Ribose-5-phosphate isomerase B was the target, and the binder was a minibinder of 78 residues.

Target sequence: MKIALASDHAGYKYKEIIKEWLKSRGYEVADFGTDSEESCSYTDFIRPAAEAVAEGKCDRGIVLGGSGNGEAITANKVRGIRCALCWDLRSARLSREHNNANVLSLGQRMMSIEEAIEIVELWLSTDFEGGRHQTRIDAIEK

Starting design: GLTDEQVESLIEIGENFLNGKDADAFAVMRKLRGSLKEEADQEKSLIVILAMFKLKANKKLSKEEILSKLKEVIEAVR

A model of the two together, with the target as the first chain:
Amino acid sequence: MKIALASDHAGYKYKEIIKEWLKSRGYEVADFGTDSEESCSYTDFIRPAAEAVAEGKCDRGIVLGGSGNGEAITANKVRGIRCALCWDLRSARLSREHNNANVLSLGQRMMSIEEAIEIVELWLSTDFEGGRHQTRIDAIEK
Amino acid sequence: GLTDEQVESLIEIGENFLNGKDADAFAVMRKLRGSLKEEADQEKSLIVILAMFKLKANKKLSKEEILSKLKEVIEAVR
């Protein structure tokens, strides 16, 4: 499974830690930036990561910011992307089971690093339930 | 500044991740987080955790070398 990663400057430390943790777990990672904590526009990095997922170059994406809201909004402008802003294990699990989220958004300022890693681990290991949920998802992309 | 107990927790986190004991490392991270009251100290702990993962990614370093370098990072930020 290949994971697209991106963040703005406010999510940079968590992105870097998550990147190395994912590699240690055997995931292939494509890091779309940012490369530092210098102030930057999140659209410069988030959109290419989301596009890589939409085009099938990456299987899933994880995007990070201060709250994660701008990243989720940006990712969701890409056709075919279902980006879920998650803040706990339950929101992460349900975003997979019910919504087939293909991009996860996290806020570095909203959670501890161990919470973020646990969310990522659960989110990547949780299957979509399909069935009636698929019909609802198909309606998003009219 | 980081206390001696917080420094010991950071070292233990590193040891647990290096030994593949991620659940034990997360438990220590939770305990450490509860003790970090100032934002500056929280940032120092993230710098150390990031350094540990970057050191772990260097396949040429032994566990002993990684821990030694991690202790240098801890002393530089504490």

Every statement about binding in what follows is a prediction that rests on the score of a modelled interface; the structures were likewise computed, and nothing was measured.

The first candidate carried L50I, a substitution in helix 3 of the starting design, which was the best design so far. Once L50I was made, the interaction with the target was predicted to be weakened. L50 had rested against the target's E16 and I17, and I50 kept both and reached the target's K13 as well. Elsewhere, the binder's F17 and D22 gained contact with the target's W21, while its M29 lost the target's E114. The contacts do not explain the result, since the new residue touched more of the target than the old one. L50 was retained.

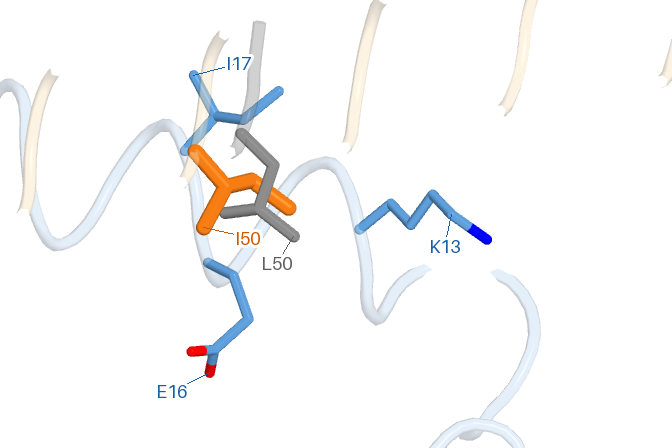
Close-up of L50I, with the old side chain in gray, the new one in orange and the target's K13, E16 and I17 in blue. Here and below, any dashes link polar atoms that lie close in one sampled model; the text goes by what most predictions agree on, which may be fewer bonds.

The next candidate carried F26L, in helix 2. F26L was likely an improvement, by a plain margin. F26 had lain against the target's I117; L26 kept that contact and added one with the target's E114, while the neighbouring M29 of the binder gained the target's I113. Leucine is smaller than phenylalanine but still greasy, so it may have let the helix settle more closely while keeping a nonpolar side chain on I117. L26 was carried forward.

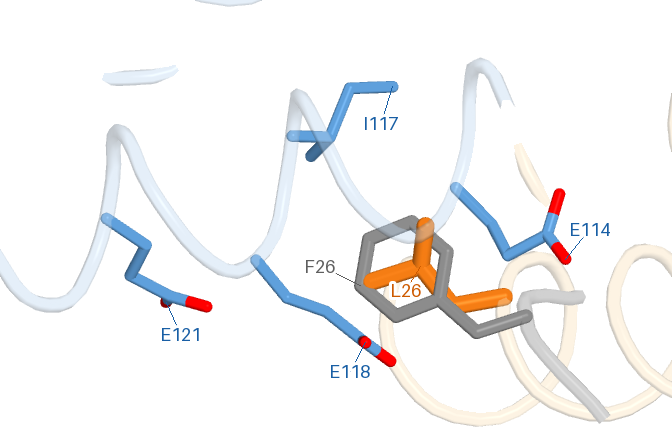
Close-up of F26L beside the target's E114, I117, E118 and E121.

Two substitutions in helix 3, L46S and F53Y, were then combined. Against the target, the L46S and F53Y variant was predicted to perform far worse than the best design so far. L46 had touched the target's K13, Y14 and I113, and F53 had covered its I17, E20 and W21. The model could not place either new side chain reliably, so no replacement contacts can be described. Both changes put a hydroxyl group where the binder had been purely nonpolar, which may have been costly beside isoleucines, but the pair does not show which change mattered more. Both were dropped.

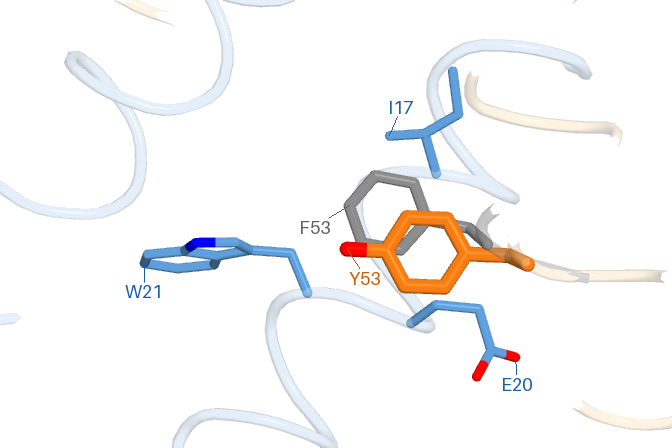
Close-up of F53Y beside the target's I17, E20 and W21.

R30N and R33E, both in helix 2, were tried together. Relative to the best design so far, R30N and R33E were predicted to make the binder a far poorer binder of the target. R30 had touched the target's E114 and formed a salt bridge with its E118; N30 kept only the contact with E114. R33 had touched the target's S112 and E114, and E33 kept only S112. The binder's D22 also lost its hydrogen bond to the target's W21, and its F53 lost contact with that same tryptophan. Removing two positive charges, and adding a negative one, next to an acidic stretch of the target probably hurt, though the two effects cannot be separated. Both arginines stayed.

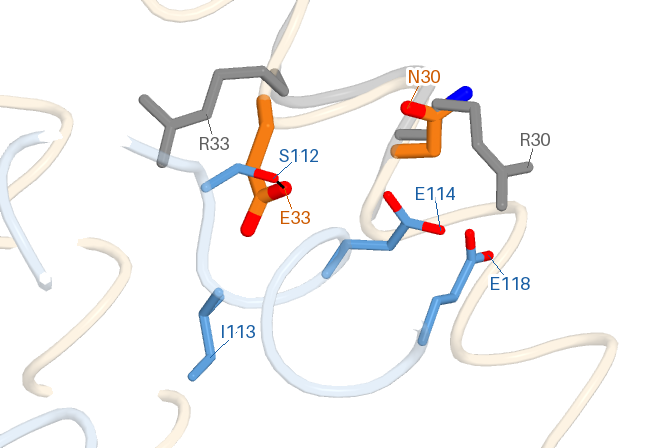
Close-up of R33E and R30N beside the target's S112, I113, E114 and E118.

The following candidate paired F17I, in helix 1, with I49A, in helix 3. Once F17I and I49A were made, the interaction with the target was predicted to be severely undermined. F17 had made only slight contact with the target's W21, and I17 held no lasting contact at all. I49 had sat against the target's I17, which A49 scarcely reached. The binder's D22 lost its hydrogen bond to W21, and its M29 lost the target's I113. Alanine's short side chain probably left less nonpolar surface against I17, but the share owed to either substitution remains unknown. Neither was kept.

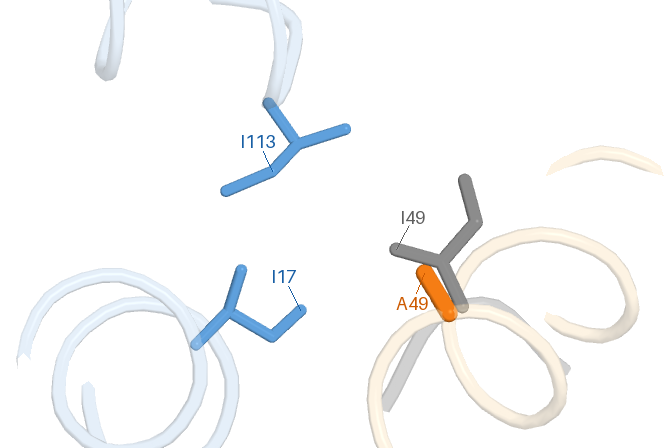
Close-up of I49A beside the target's I17 and I113.

M29R, in helix 2, and L50A, in helix 3, came next as a pair. M29R and L50A were likely a large setback. M29 had touched the target's I113 and E114, and R29 kept only E114, with no salt bridge modelled. L50 had rested on the target's E16 and I17, whereas A50 made only slight contact with I17 and E20. Some contacts appeared elsewhere: the binder's F53 met the target's I117, K54 met E20 and K56 met S24. Against these, the binder's L46 lost Y14 and K54 lost its salt bridge with E16. The loss of nonpolar surface at both positions is a plausible cause, with no way to divide it between them. M29 and L50 were retained.

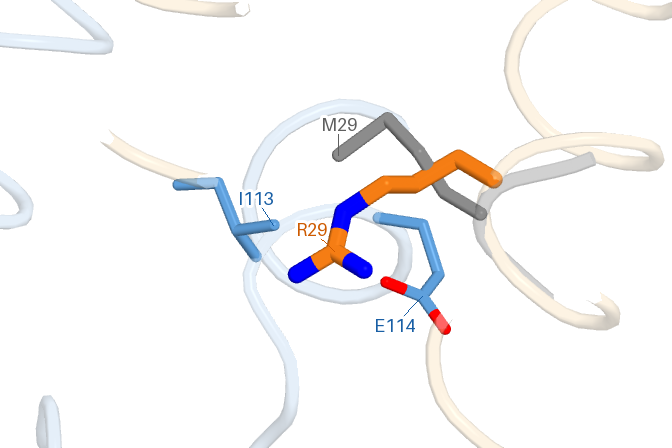
Close-up of M29R beside the target's I113 and E114.

Three substitutions followed in one candidate: R33K in helix 2, with E43H and I49S in helix 3. Against the target, the R33K, E43H and I49S variant was predicted to perform far worse than the best design so far. R33 had touched the target's S112 and E114, E43 had formed a salt bridge with its K13, and I49 had packed against its I17. None of the three new side chains was placed dependably, so their contacts cannot be compared. Losing the acid opposite K13 and the greasy side chain opposite I17 would each be expected to cost something, but this candidate isolates neither. All three were discarded.

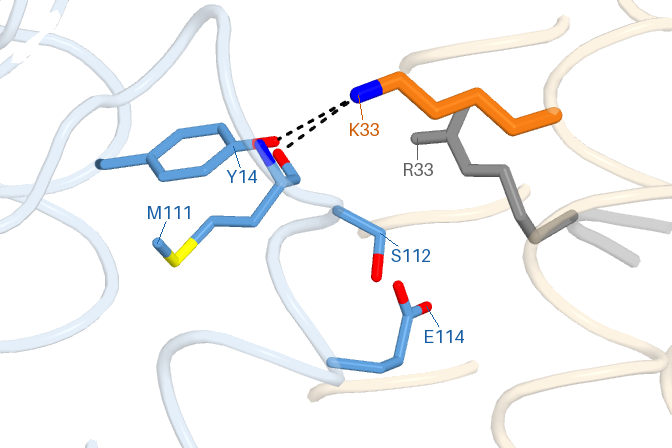
Close-up of R33K beside the target's Y14, M111, S112 and E114.

R33N was then tested by itself. Relative to the best design so far, R33N was predicted to make the binder a poorer binder of the target. R33 had touched the target's S112 and E114, and N33 kept only S112. The binder's D22 lost its hydrogen bond to the target's W21, and its M29 lost contact with I113. Asparagine is shorter than arginine and uncharged, so it probably served less well beside the acidic E114. R33 remained in place.

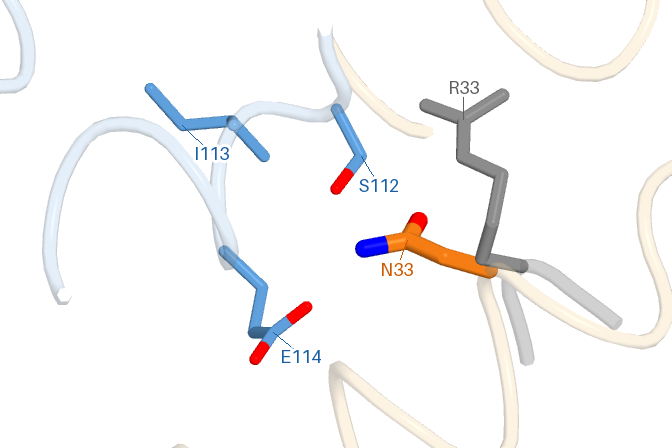
Close-up of R33N beside the target's S112, I113 and E114.

The next candidate carried D22N alone, near the start of helix 2. Once D22N was made, the interaction with the target was predicted to be severely weakened. D22 had formed a hydrogen bond to the target's W21 and a salt bridge with its R25. N22 retained only a packing contact with W21, although the binder's F17 also came to rest on that tryptophan. The two side chains are nearly the same size, so the likeliest cause is the lost negative charge opposite R25. D22 was retained.

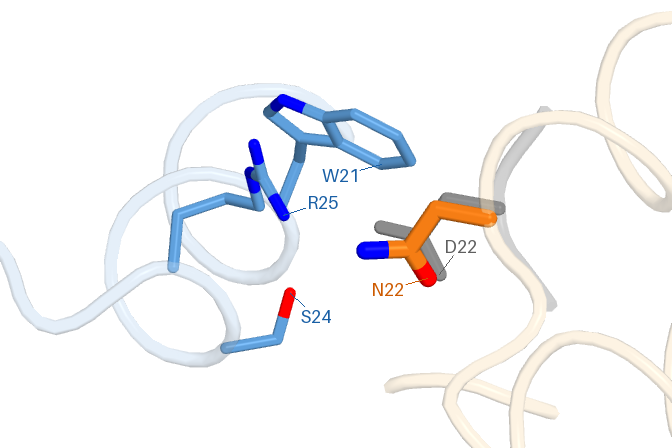
Close-up of D22N beside the target's W21, S24 and R25.

F17V, in helix 1, and F53K, in helix 3, were combined next. F17V and F53K were likely a large setback. F17 had only grazed the target's W21, while F53 had covered its I17, E20 and W21. Neither V17 nor K53 was modelled in a position that could be trusted, so the contacts themselves offer no explanation. A charged lysine in place of an aromatic ring that had lain against I17 and W21 is a plausible part of the cause, but F17V cannot be ruled out as a contributor. Neither change was carried forward.

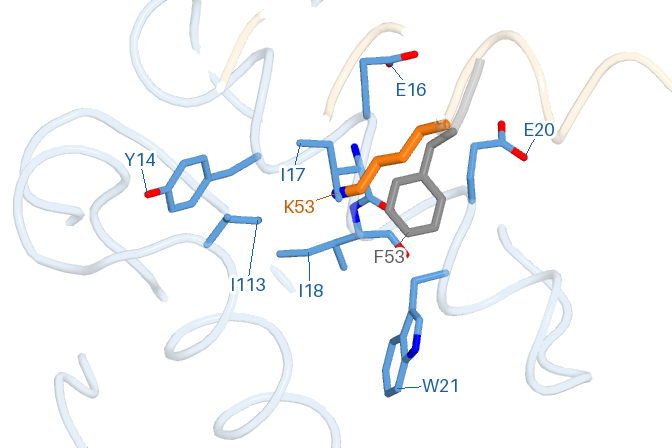
Close-up of F53K, with the variant laid onto the earlier design's pose, beside the target's Y14, E16, I17, I18, E20, W21 and I113.

L46D, in helix 3, was tested singly. Against the target, the L46D variant was predicted to perform far worse than the best design so far. L46 had touched the target's K13, Y14 and I113, and D46 kept only K13. The binder's R30 gained a salt bridge with the target's E114, but D22 lost its hydrogen bond to W21 and L26 lost contact with E114. Aspartate might have been expected to suit K13, yet no salt bridge between them was modelled, and a charged group is a poor substitute for leucine beside I113. L46 stayed.

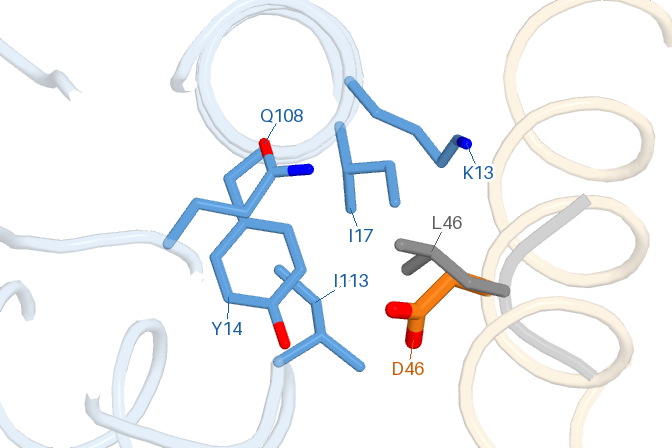
Close-up of L46D beside the target's K13, Y14, I17, Q108 and I113.

The following candidate brought back R33N, now joined by K56L in helix 3 and S68E in helix 4. Relative to the best design so far, R33N, K56L and S68E were predicted to make the binder a better binder of the target, by a plain margin. R33 had touched the target's S112 and E114; N33 made slight contact with S112, I113 and E114. Position 56 made slight contact with the target's S24 before and after, and position 68 had no lasting contact in either case. The binder's L26 gained E118 and its R30 gained a salt bridge with E114. On the other side, D22 lost its hydrogen bond to W21 and came close to E121, a like charge, and K54 lost its salt bridge with E16. R33N alone had been predicted to do worse, so its companions presumably mattered, but their separate shares are unknown. All three substitutions were carried forward.

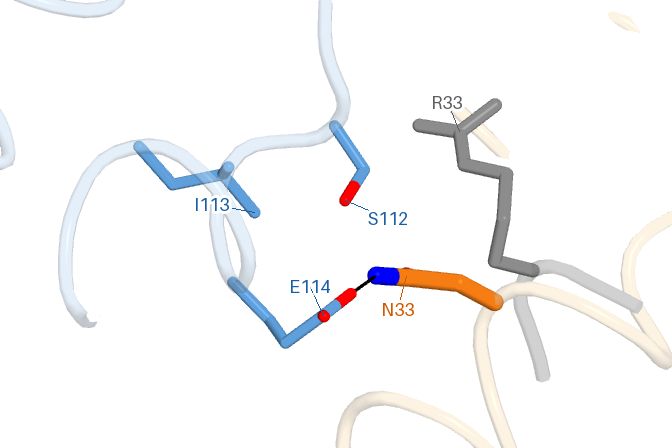
Close-up of R33N beside the target's S112, I113 and E114.

L50V and F53K, both in helix 3, were then tried together. Once L50V and F53K were made, the interaction with the target was predicted to be severely undermined. L50 had rested on the target's E16, I17 and E20, and F53 on its I17, E20, W21 and I117. The model gave no dependable position for either replacement. Lysine brought a charge to a largely nonpolar contact, a likely handicap, although the contribution of L50V stays open. L50 and F53 were kept.

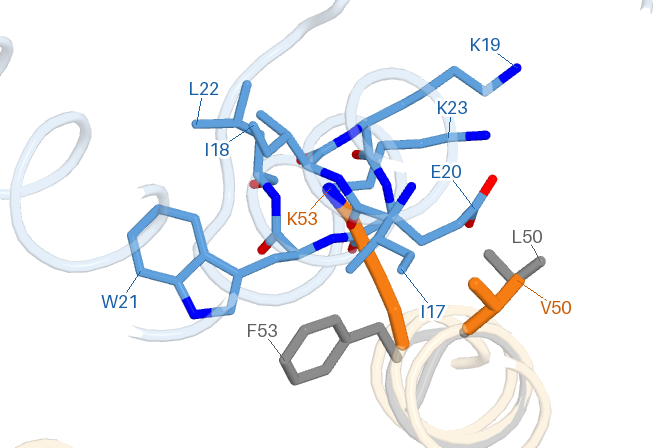
Close-up of F53K and L50V, with the variant laid onto the earlier design's pose, beside the target's I17, I18, K19, E20, W21, L22 and K23.

The next candidate combined R30N in helix 2 with F53L and L56F in helix 3. R30N, F53L and L56F were likely a large setback. R30 had formed salt bridges with the target's E114 and E118, and N30 merely touched E114. F53 had covered the target's I17, E20, W21 and I117, of which L53 kept only E20. L56 had grazed S24, and F56 made no steady contact. The binder's N33 gained S112, but L26 lost E118 and A57 lost K23 and S24. The loss of a positive charge and of an aromatic ring may both have contributed, but the candidate does not rank them. None of the three was retained.

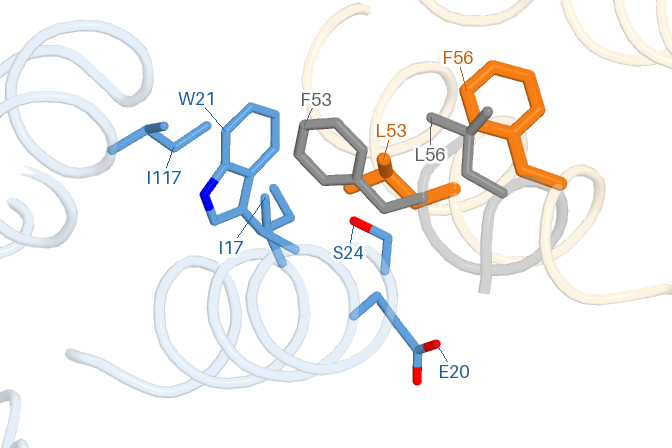
Close-up of F53L and L56F beside the target's I17, E20, W21, S24 and I117.

S45F and L56I, both in helix 3, were paired next. Against the target, the S45F and L56I variant was predicted to perform better than the best design so far, again by a plain margin. S45 had made no steady contact, whereas F45 lay against the target's I113. L56 had only grazed the target's S24, and I56 packed against it. The binder's R30 lost its salt bridge with E114. The new nonpolar contact between F45 and I113 is a reasonable explanation, although L56I may have helped as well. Both substitutions were carried forward.

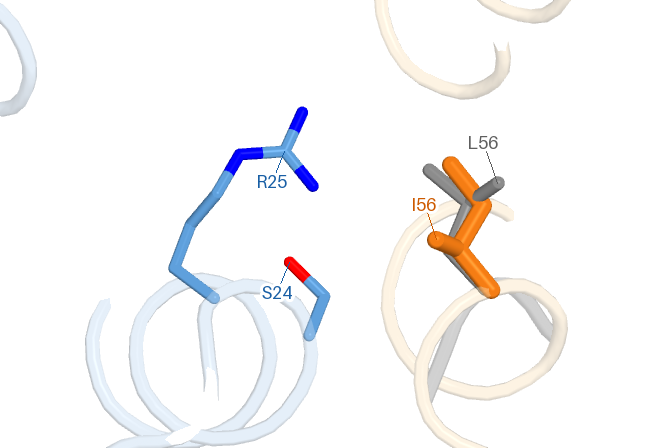
Close-up of L56I beside the target's S24 and R25.

Three substitutions were then made together: M29V and N33Y in helix 2, and F53Y in helix 3. Relative to the best design so far, M29V, N33Y and F53Y were predicted to make the binder a far poorer binder of the target. M29 had touched the target's E114, N33 had formed a hydrogen bond to that same glutamate, and F53 had covered I17, E20, W21 and I117. None of the new side chains was placed reliably, so the contacts do not show which change did the harm. All three were dropped.

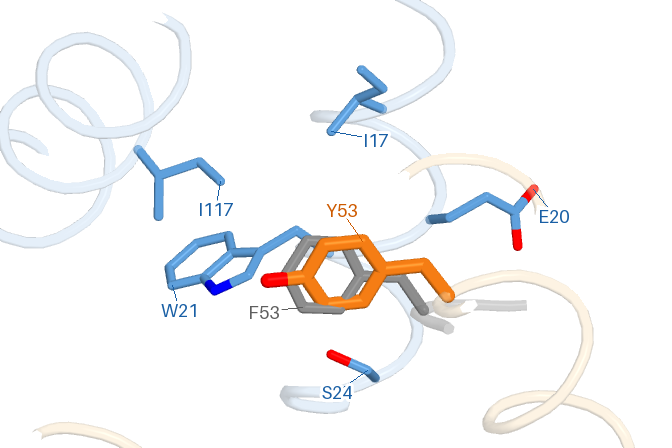
Close-up of F53Y beside the target's I17, E20, W21, S24 and I117.

Another candidate combined F17N in helix 1, L26F in helix 2 and I56V in helix 3. Once F17N, L26F and I56V were made, the interaction with the target was predicted to be weakened. The backbone of F17 had formed a hydrogen bond to the target's R25, and N17 made only slight contact there. L26 had touched the target's E114, I117 and E118, and F26 lost E114. V56 still packed against S24, as I56 had, and the binder's L46 gained Y14. The return to phenylalanine at position 26 may have contributed, since the opposite change had been predicted to help when made alone, but F17N could have done so too. The best design so far was left unchanged.

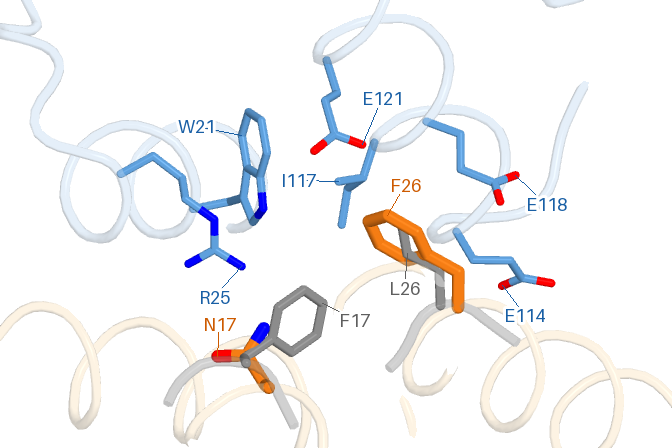
Close-up of L26F and F17N beside the target's W21, R25, E114, I117, E118 and E121.

The overall best was therefore the candidate that had introduced S45F and L56I. It differed from the starting design by F26L, R33N, S45F, K56I and S68E, and was predicted to bind far better than that design.

Final design: GLTDEQVESLIEIGENFLNGKDADALAVMRKLNGSLKEEADQEKFLIVILAMFKLIANKKLSKEEILEKLKEVIEAVR

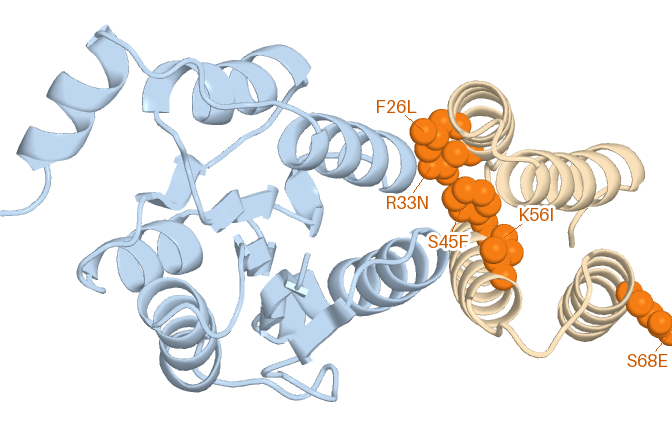
The whole final complex, with the target in pale blue, the binder in pale orange and the side chains that differ from the start as orange spheres.

Taken together, the predictions favored a binder that set nonpolar side chains of helices 2 and 3 against the target's I17, W21, I113 and I117, with charged residues placed around them to match the target's own. At position 46, leucine was favored: aspartate alone was predicted to do far worse, and serine failed in company. At position 50, leucine was preferred even to isoleucine, and candidates with alanine or valine there also fared badly, though never singly. Phenylalanine at position 53 had the broadest contact, and every candidate that replaced it, with tyrosine, lysine or leucine, was predicted to do far worse. Each of those carried other changes, so the case for F53 is strong but not isolated. Position 26 favored leucine over phenylalanine, and phenylalanine at position 45 probably added useful contact with I113.

Among the charged positions, D22 had the clearest support, because exchanging it for the neutral asparagine was predicted to be very costly; an acid facing the target's R25 is therefore worth keeping. R30 faced the target's E114 and E118, and both candidates that lost it did far worse, again alongside other changes. E43, opposite K13, was replaced only once, in a group of three, so its value is plausible rather than shown. Position 33 depended on its surroundings: asparagine was predicted to be worse alone but was part of a better combination, while glutamate, lysine and tyrosine appeared only in candidates that did far worse. At position 56, isoleucine belonged to the best design, but its own effect was never separated.

What the predictions advised against was polar or charged replacement of the nonpolar residues facing the isoleucines and W21, shortening of those side chains, and added negative charge near E114, E118 and E121. Contact counts alone were a poor guide, as L50I showed by touching more of the target and still being predicted to bind less well.